# Designing a minibinder for a Flavobacterium GIN domain protein

Our target is the putative auto-transporter adhesin head GIN domain-containing protein from Flavobacterium laiguense.

Target sequence: MIFGQNKERINGSKIVIENPKGIGEFTALEIEDNLTVFMKKGAKNQIKIEADDNLQKGITPKVENGVLVISCKYRKLINIKSKNITVK

Starting binder: QNVFFSASSGVVVELDLPDSQFELMARLVIEAVREFSKELRRKVGSKATTIGITLGDELSIILIDKNGKEVEVKIDKDEFKKVFSNRIRFYAQ

Folding the sequences together gives this model.
Amino acid sequence: MIFGQNKERINGSKIVIENPKGIGEFTALEIEDNLTVFMKKGAKNQIKIEADDNLQKGITPKVENGVLVISCKYRKLINIKSKNITVK
Amino acid sequence: QNVFFSASSGVVVELDLPDSQFELMARLVIEAVREFSKELRRKVGSKATTIGITLGDELSIILIDKNGKEVEVKIDKDEFKKVFSNRIRFYAQ
Repeated sequence: MIFGQNKERINGSKIVIENPKGIGEFTALEIEDNLTVFMKKGAKNQIKIEADDNLQKGITPKVENGVLVISCKYRKLINIKSKNITVK
Repeated sequence: QNVFFSASSGVVVELDLPDSQFELMARLVIEAVREFSKELRRKVGSKATTIGITLGDELSIILIDKNGKEVEVKIDKDEFKKVFSNRIRFYAQ
């Protein structure tokens, strides 16, 4: 939570969670800075966001006009744990 | 499945896609970046089962098949935006 700081800046909580969500079909992908995206074969269209829990609300996946848009409203992420996550 | 790499961004998003959706995305990604990789021009990586995309100081794309064979492509972010804006779009901060 940021008090008195630039609103594009956030301290990570260091508590990393996964937040699975179903998504619709898409034919294009739009990704912002500060994101790593993995696509893999699975049973259903699903997105999981692995990030410090207080960052989750700022990461908004949606499908617009066939484009999956994954955006992050924070321009500077500091003191975050998810930056060091190794996918296993 | 254990995949080890160091992400340069602060957030990891995993997309689980049915085969047809995955194959469409893989084809679009490969076509967008194949001019930057001899392996992709020769269809090495076309059997990928995992595609990783990291947007940092440059665009990094990795394609991994079920046997763990990798193709990695790194593209200057400004060059990528000029060439690929219709299919895969990336924003600089």

Nothing here is measured; every structure and outcome is a prediction.

## Glu23 to Asp

We begin in the binder's first helix with Glu23 to Asp, and predicted binding is essentially unchanged. Both acids form a salt bridge with target Lys41, so the shorter side chain apparently reaches well enough. Some contacts rearrange near the binder's C-terminus. The starting design remains the current lead.

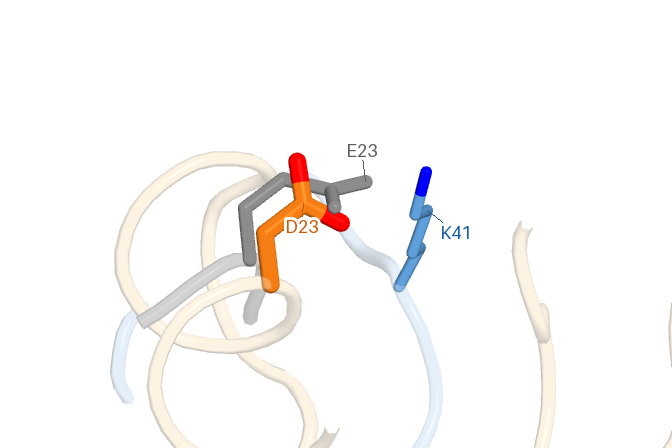
Glu23 to Asp beside target Lys41, with the old side chain gray, the new one orange and the target blue. Throughout, dashed lines are the polar contacts of just the one model drawn; the description keeps to bonds found in a majority of the models.

## Glu14 to Phe

According to the prediction, Glu14 to Phe, in the binder's second strand, makes it far worse at holding the target. The glutamate forms salt bridges with target Lys40 and Lys48, which a neutral ring cannot do. But this design has no reliable bound arrangement, so we cannot tell whether that loss is the cause. We set it aside.

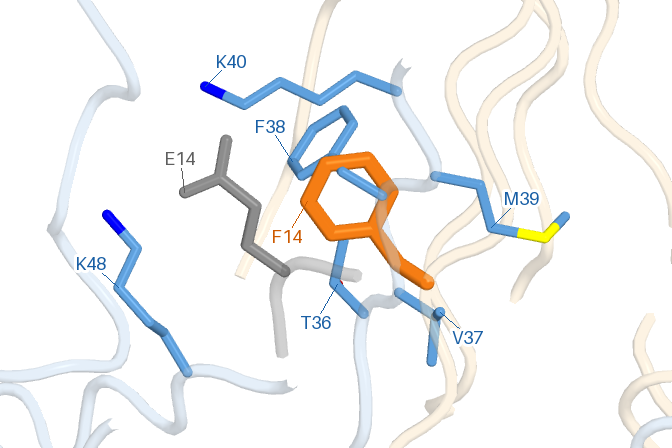
Glu14 to Phe, laid onto the earlier pose, near target Phe38, Lys40 and Lys48.

## Ser6 to Pro and Asp16 to Ser

The design with Ser6 to Pro and Asp16 to Ser is predicted to outperform the current lead. Binder position 6, in the first strand, has no stable target contact either way. Position 16, in the second, keeps its backbone hydrogen bond to target Gln46. The contacts don't explain the gain, and we carry both mutations forward.

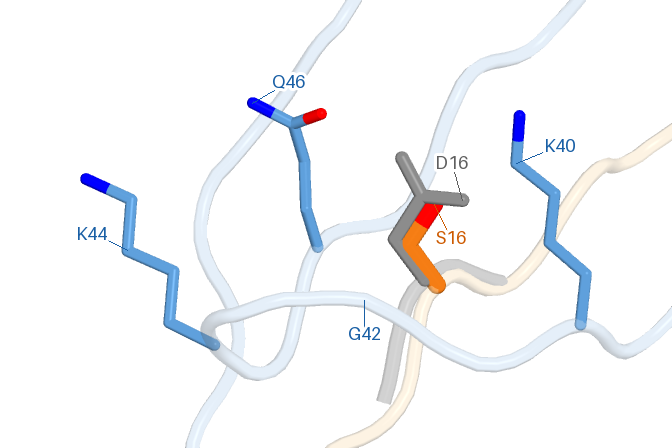
Asp16 to Ser near target Lys40, Lys44 and Gln46.

## Gln1 to Ser

For Gln1 to Ser, the computed change in binding is negligible. At the tip of the binder's first strand, glutamine only grazes target Val87 and Lys88, and serine grazes just Val87. There is probably little at stake for this side chain, and we keep Gln1.

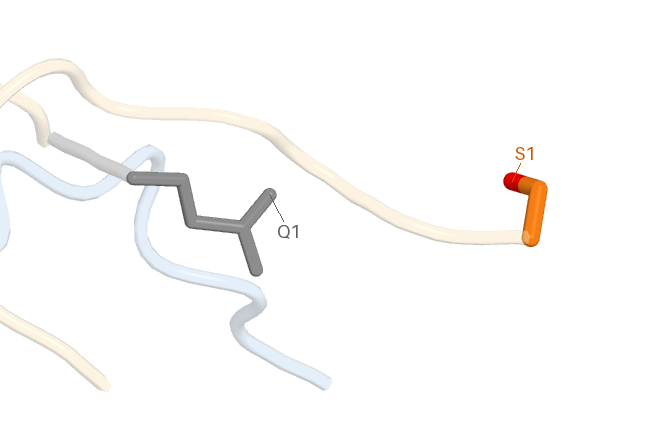
Gln1 to Ser, with the old binder laid onto the new pose and no target residue close enough to draw.

## Leu17 to Ile

Leu17 to Ile, in the second strand, is predicted to weaken the binder's hold. The backbone bonds to target Lys40 and Gly42 survive, as does packing against Phe26, but contact with Met39 goes. Binder Leu24 and Met25 also lose contact with target Thr27 and Phe26, respectively. Isoleucine branches closer to the backbone, which may fit this hydrophobic patch less well. Leu17 stays.

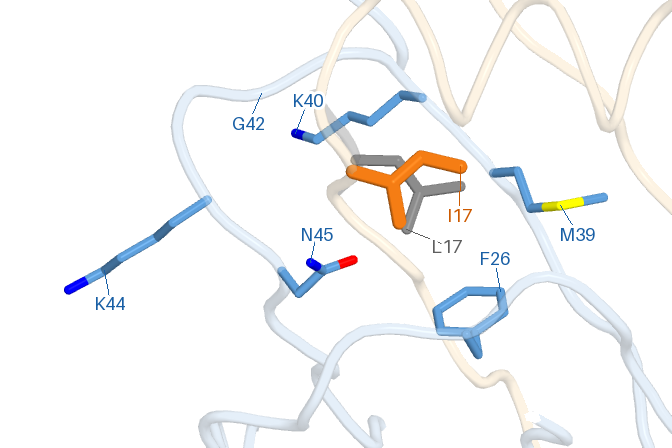
Leu17 to Ile near target Phe26, Met39, Lys40 and Gly42.

## Glu14 to Phe, Pro18 to Ser and Phe84 to Ser

Now we combine Glu14 to Phe, Pro18 to Ser and Phe84 to Ser, and the prediction puts this design ahead of the current lead. Binder Glu14 has its salt bridges, but also sits near the like charge of target Glu50. Phenylalanine trades these for packing against target Phe38, Lys48 and Glu50.

In the following loop, binder Pro18 rests against target Lys44 and Asn45, whereas serine makes a backbone hydrogen bond to Asn45. Binder position 84, in the sixth strand, has no lasting contact either way.

Notice that Phe14 fared badly alone in the starting design, so its effect seems to depend on the surrounding sequence. We keep all three mutations without crediting any one.

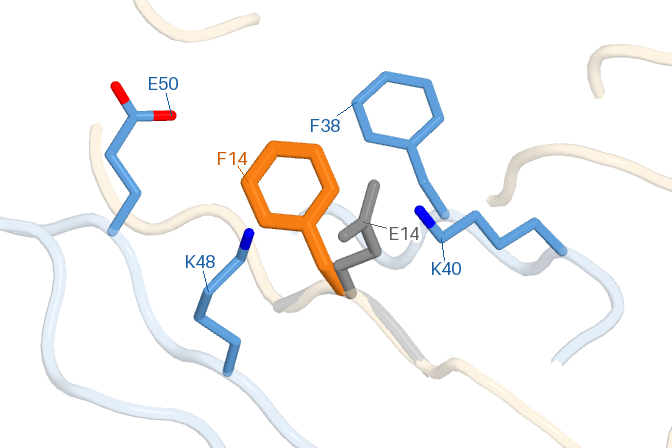
Glu14 to Phe among target Phe38, Lys40, Lys48 and Glu50.

## Val13 to Pro and Ser16 to Arg

For Val13 to Pro with Ser16 to Arg, both in the second strand, predicted binding shows a large decrease. Valine makes backbone hydrogen bonds with target Thr36 and Phe38; proline, which lacks an amide hydrogen, keeps only the Phe38 link. Arginine puts a positive charge near target Lys40, where serine simply nestles, and the whole binder shifts. Either mutation could be responsible, and we take neither.

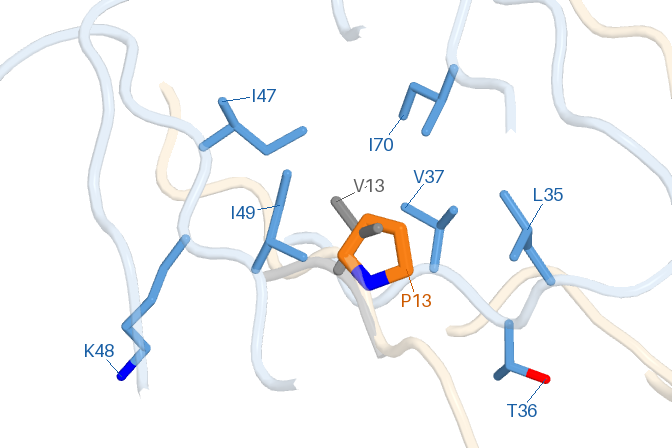
Val13 to Pro near target Leu35, Thr36, Val37, Ile47 and Ile70.

## Val13 to Leu and Leu15 to Ala

According to the prediction, Val13 to Leu with Leu15 to Ala leaves the binder's hold about the same. Both second-strand positions keep their backbone bonds. Binder Leu13 reaches further, adding target Ile49, Ile59 and Pro61, while Ala15 gives up target Val37 and Leu68. Growth at one position may offset shrinkage at the other. The current lead stands.

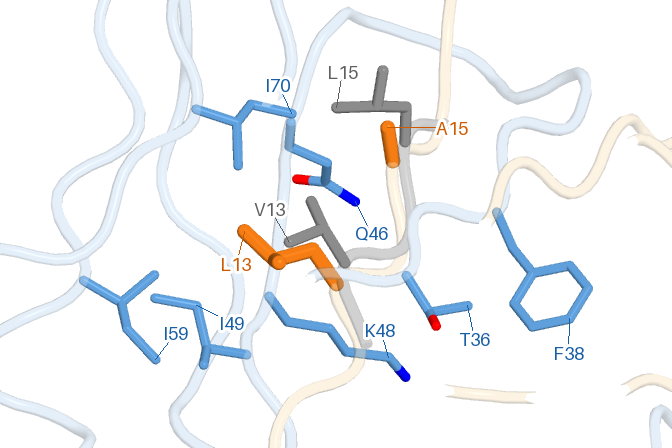
Val13 to Leu and Leu15 to Ala near target Phe38, Ile49, Ile59 and Ile70.

## Val11 to Glu, Leu55 to Met and Asn86 to Trp

With Val11 to Glu, Leu55 to Met and Asn86 to Trp, the binder is predicted to underperform the current lead. Its second-strand Val11 sits among target Leu35, Ala51 and Ile59. Glutamate loses Leu35 and brings charge into nonpolar surroundings, plausibly at a cost. In a binder loop, Trp86 loses the asparagine's backbone bond and packing with target Asp33, while third-strand Met55 adds contact with target Ile31. We cannot separate these effects, and we drop the set.

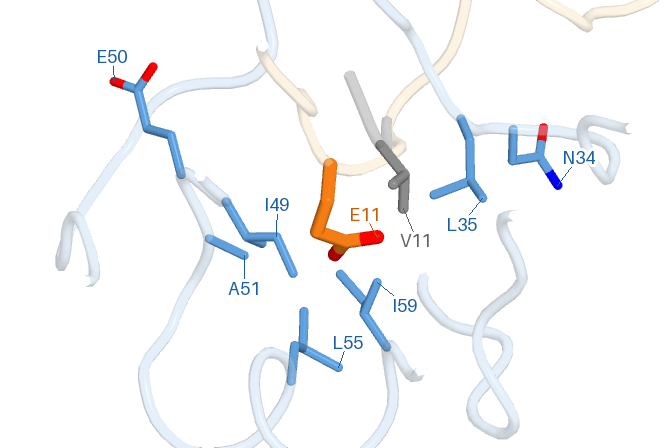
Val11 to Glu near target Leu35, Ala51, Leu55 and Ile59.

## Phe4 to Arg, Val13 to Ile and Phe14 to Leu

Phe4 to Arg, Val13 to Ile and Phe14 to Leu produce no real change in modelled binding. In the binder's first strand, Phe4 only brushes target Ile85, and arginine finds no regular partner. Binder Ile13 adds target Ile49, while Leu14 retains target Phe38 and Lys48 but loses Glu50. Positions 13 and 14 seem to accept other hydrophobic shapes, at least together. We stay with the current lead.

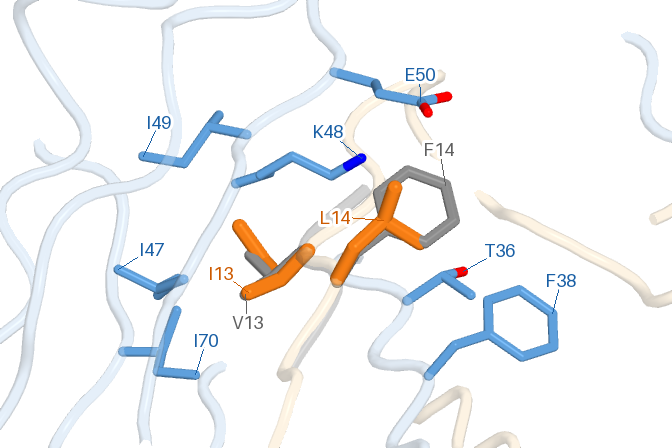
Val13 to Ile and Phe14 to Leu near target Phe38, Lys48, Ile49 and Glu50.

## Leu15 to Glu, Phe22 to Arg and Ile51 to Val

Leu15 to Glu, Phe22 to Arg and Ile51 to Val are predicted to make the binder much worse at holding on. No dependable complex emerges, so we reason from the old contacts. Binder Leu15 lies against target Val37, Met39, Ile47 and Leu68, and the helix's Phe22 covers target Met39, Lys40 and Lys41. Third-strand Ile51 bonds to target Met39 through its backbone. Putting charges into two packing positions is the likely problem, though neither is tested alone. We keep none of these.

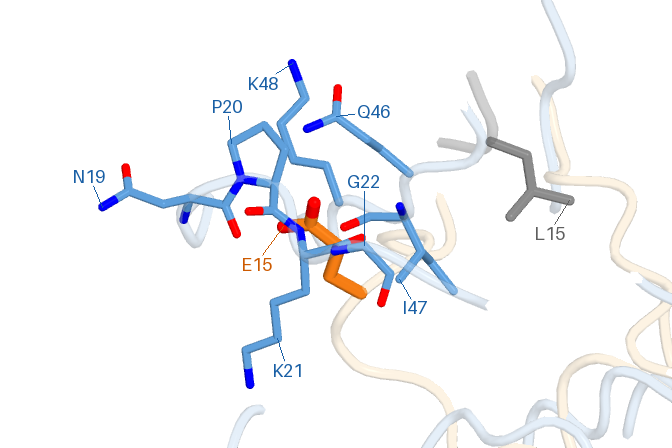
Leu15 to Glu, laid onto the earlier pose, with target Gln46, Ile47 and Lys48.

## Gln21 to Ile

Gln21 to Ile, in the first helix, beats the current lead in the prediction. Glutamine touches and hydrogen bonds to both target Phe26 and Asn45. Isoleucine keeps only the packing against Phe26; elsewhere, binder Leu15 gains target Ile70 and binder Leu17 loses target Asn45. Why might giving up hydrogen bonds help? Polar groups can bond with water too, so covering an aromatic ring with a hydrophobic side chain may be worth more. We adopt Ile21.

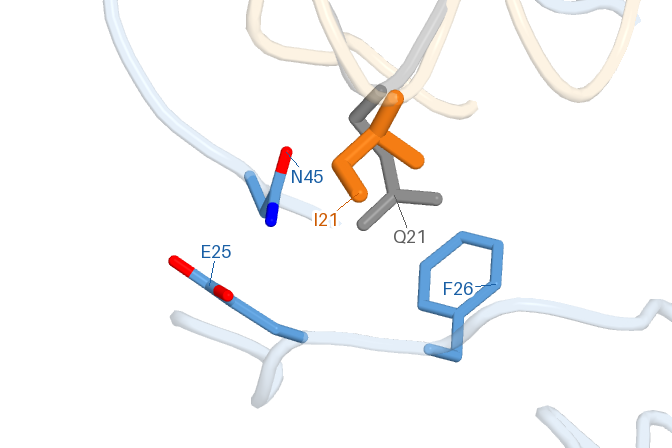
Gln21 to Ile beside target Glu25, Phe26 and Asn45.

## Phe14 to Glu

For Phe14 to Glu, which restores the starting residue, predicted binding falls sharply. In the current lead, the ring contacts target Phe38, Lys48, Glu50, Ile85 and Val87. Glutamate recovers the salt bridges to target Lys40 and Lys48, but loses most of that packing and sits near Glu50's negative charge. The binder's first three residues also lose hydrogen bonds to target Ile85, Thr86 and Val87.

This mutation isolates position 14: in this background, hydrophobic coverage appears more valuable than the salt bridges. Phe14 stays.

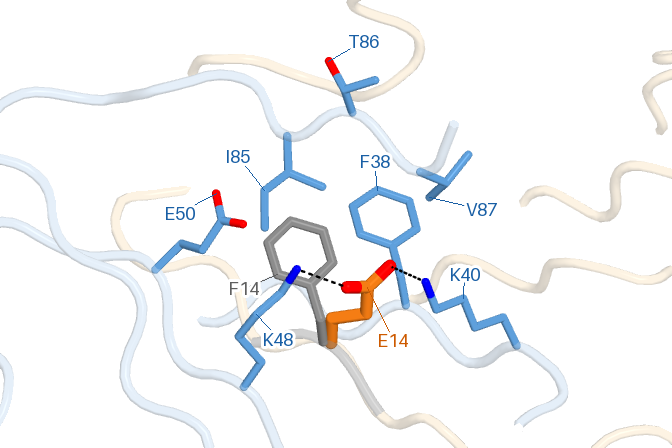
Phe14 to Glu among target Phe38, Lys40, Lys48, Glu50, Ile85 and Val87.

## Phe5 to Val, Leu17 to His and Ile62 to Leu

According to the prediction, Phe5 to Val, Leu17 to His and Ile62 to Leu greatly weaken the binder's hold. In its first strand, the smaller Val5 keeps target Ile85 but loses Phe38. Binder His17 keeps target Phe26 but exchanges Met39 for Asn45. Fourth-strand position 62 hardly meets the target either way. Losing Met39 echoes what isoleucine does at position 17, which is suggestive without assigning blame. We discard this design.

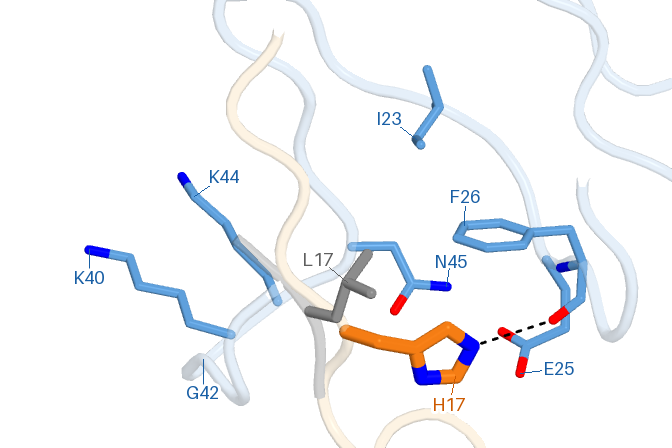
Leu17 to His near target Phe26, Lys40, Gly42 and Asn45.

## Pro6 to Asn, Ala7 to Glu and Leu15 to Ile

The design with Pro6 to Asn, Ala7 to Glu and Leu15 to Ile is predicted to fall far behind the current lead. Binder position 6 only skims the target in both versions. Its first-strand neighbour Ala7 fits against target Thr36, Lys83 and Ile85, with a backbone bond to Lys81. Glutamate loses all of this, perhaps for lack of room. Binder Ile15 loses target Leu68 and Ile70, and hydrogen bonds at the binder's N-terminus go too. Several losses could contribute, and we move on without these mutations.

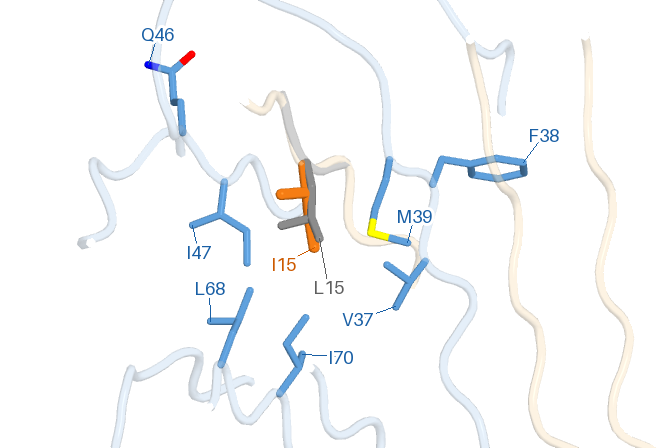
Leu15 to Ile among target Val37, Met39, Ile47, Leu68 and Ile70.

## Asp19 to Thr and Glu23 to Thr

Asp19 to Thr with Glu23 to Thr gives a large decrease in computed binding. In the binder's first helix, Asp19 lightly touches target Lys41 and Gly42, and Glu23 forms the salt bridge to Lys41. Removing both acids may cost a useful attraction, but the new design cannot be placed with confidence, so that remains a guess. We retain both acids.

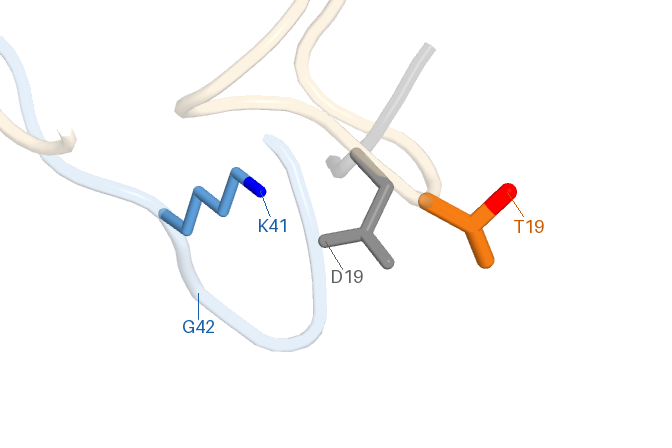
Asp19 to Thr, laid onto the earlier pose, near target Lys41 and Gly42.

## Ser16 to Lys and Tyr91 to Asn

Ser16 to Lys with Tyr91 to Asn is predicted to make the binder about as good at holding the target as before. Lysine keeps the backbone bond to target Gln46 and adds a hydrogen bond to the backbone of target Lys88. Binder loop position 91 just grazes target Ala28 either way. The extra bond brings no evident benefit, and the current lead is unchanged.

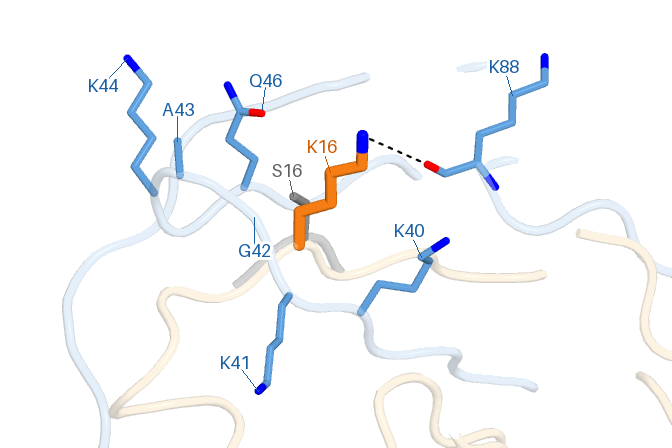
Ser16 to Lys near target Lys40, Gln46 and Lys88.

## What this target wants from a binder

Our best design carries Ser6 to Pro, Glu14 to Phe, Asp16 to Ser, Pro18 to Ser, Gln21 to Ile and Phe84 to Ser. It is predicted to bind far better than the start, with a confidently modelled interface.

Best sequence: QNVFFPASSGVVVFLSLSDSIFELMARLVIEAVREFSKELRRKVGSKATTIGITLGDELSIILIDKNGKEVEVKIDKDEFKKVSSNRIRFYAQ

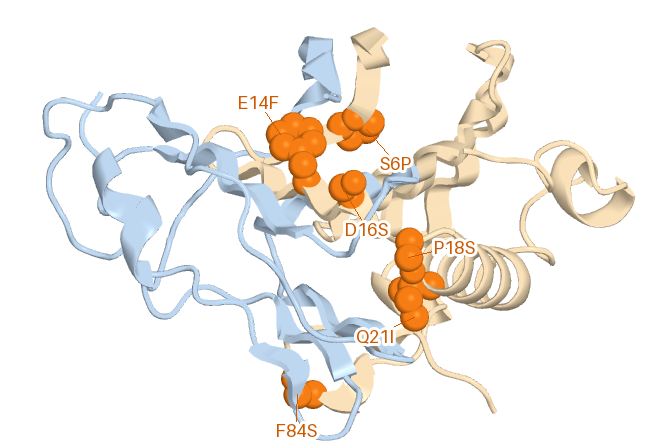
The whole complex, with the target pale blue, the binder pale orange and side chains that differ from the start as orange spheres.

The predictions favor binder strands that pair with the target's backbone, supported by hydrophobic side chains. In the binder's second strand, that means valine at 11, valine or a similar aliphatic residue at 13, and leucines at 15 and 17, with Leu17 reaching target Phe26 and Met39. Binder Phe14 is strongly favored over glutamate in the best design, though the opposite holds in the starting sequence.

Around that strand, the predictions favor binder Ile21 against target Phe26. Less certainly, they favor the binder's large Phe5 and small Ala7, and an acid at 23 facing target Lys41. Binder positions 1 and 16 appear tolerant of different polar side chains.

They argue against isoleucine at binder position 17. On evidence from combined mutations only, they also discourage proline at 13, arginine at 16, histidine at 17, charges at 7, 11, 15 or 22, and removing both acids at 19 and 23.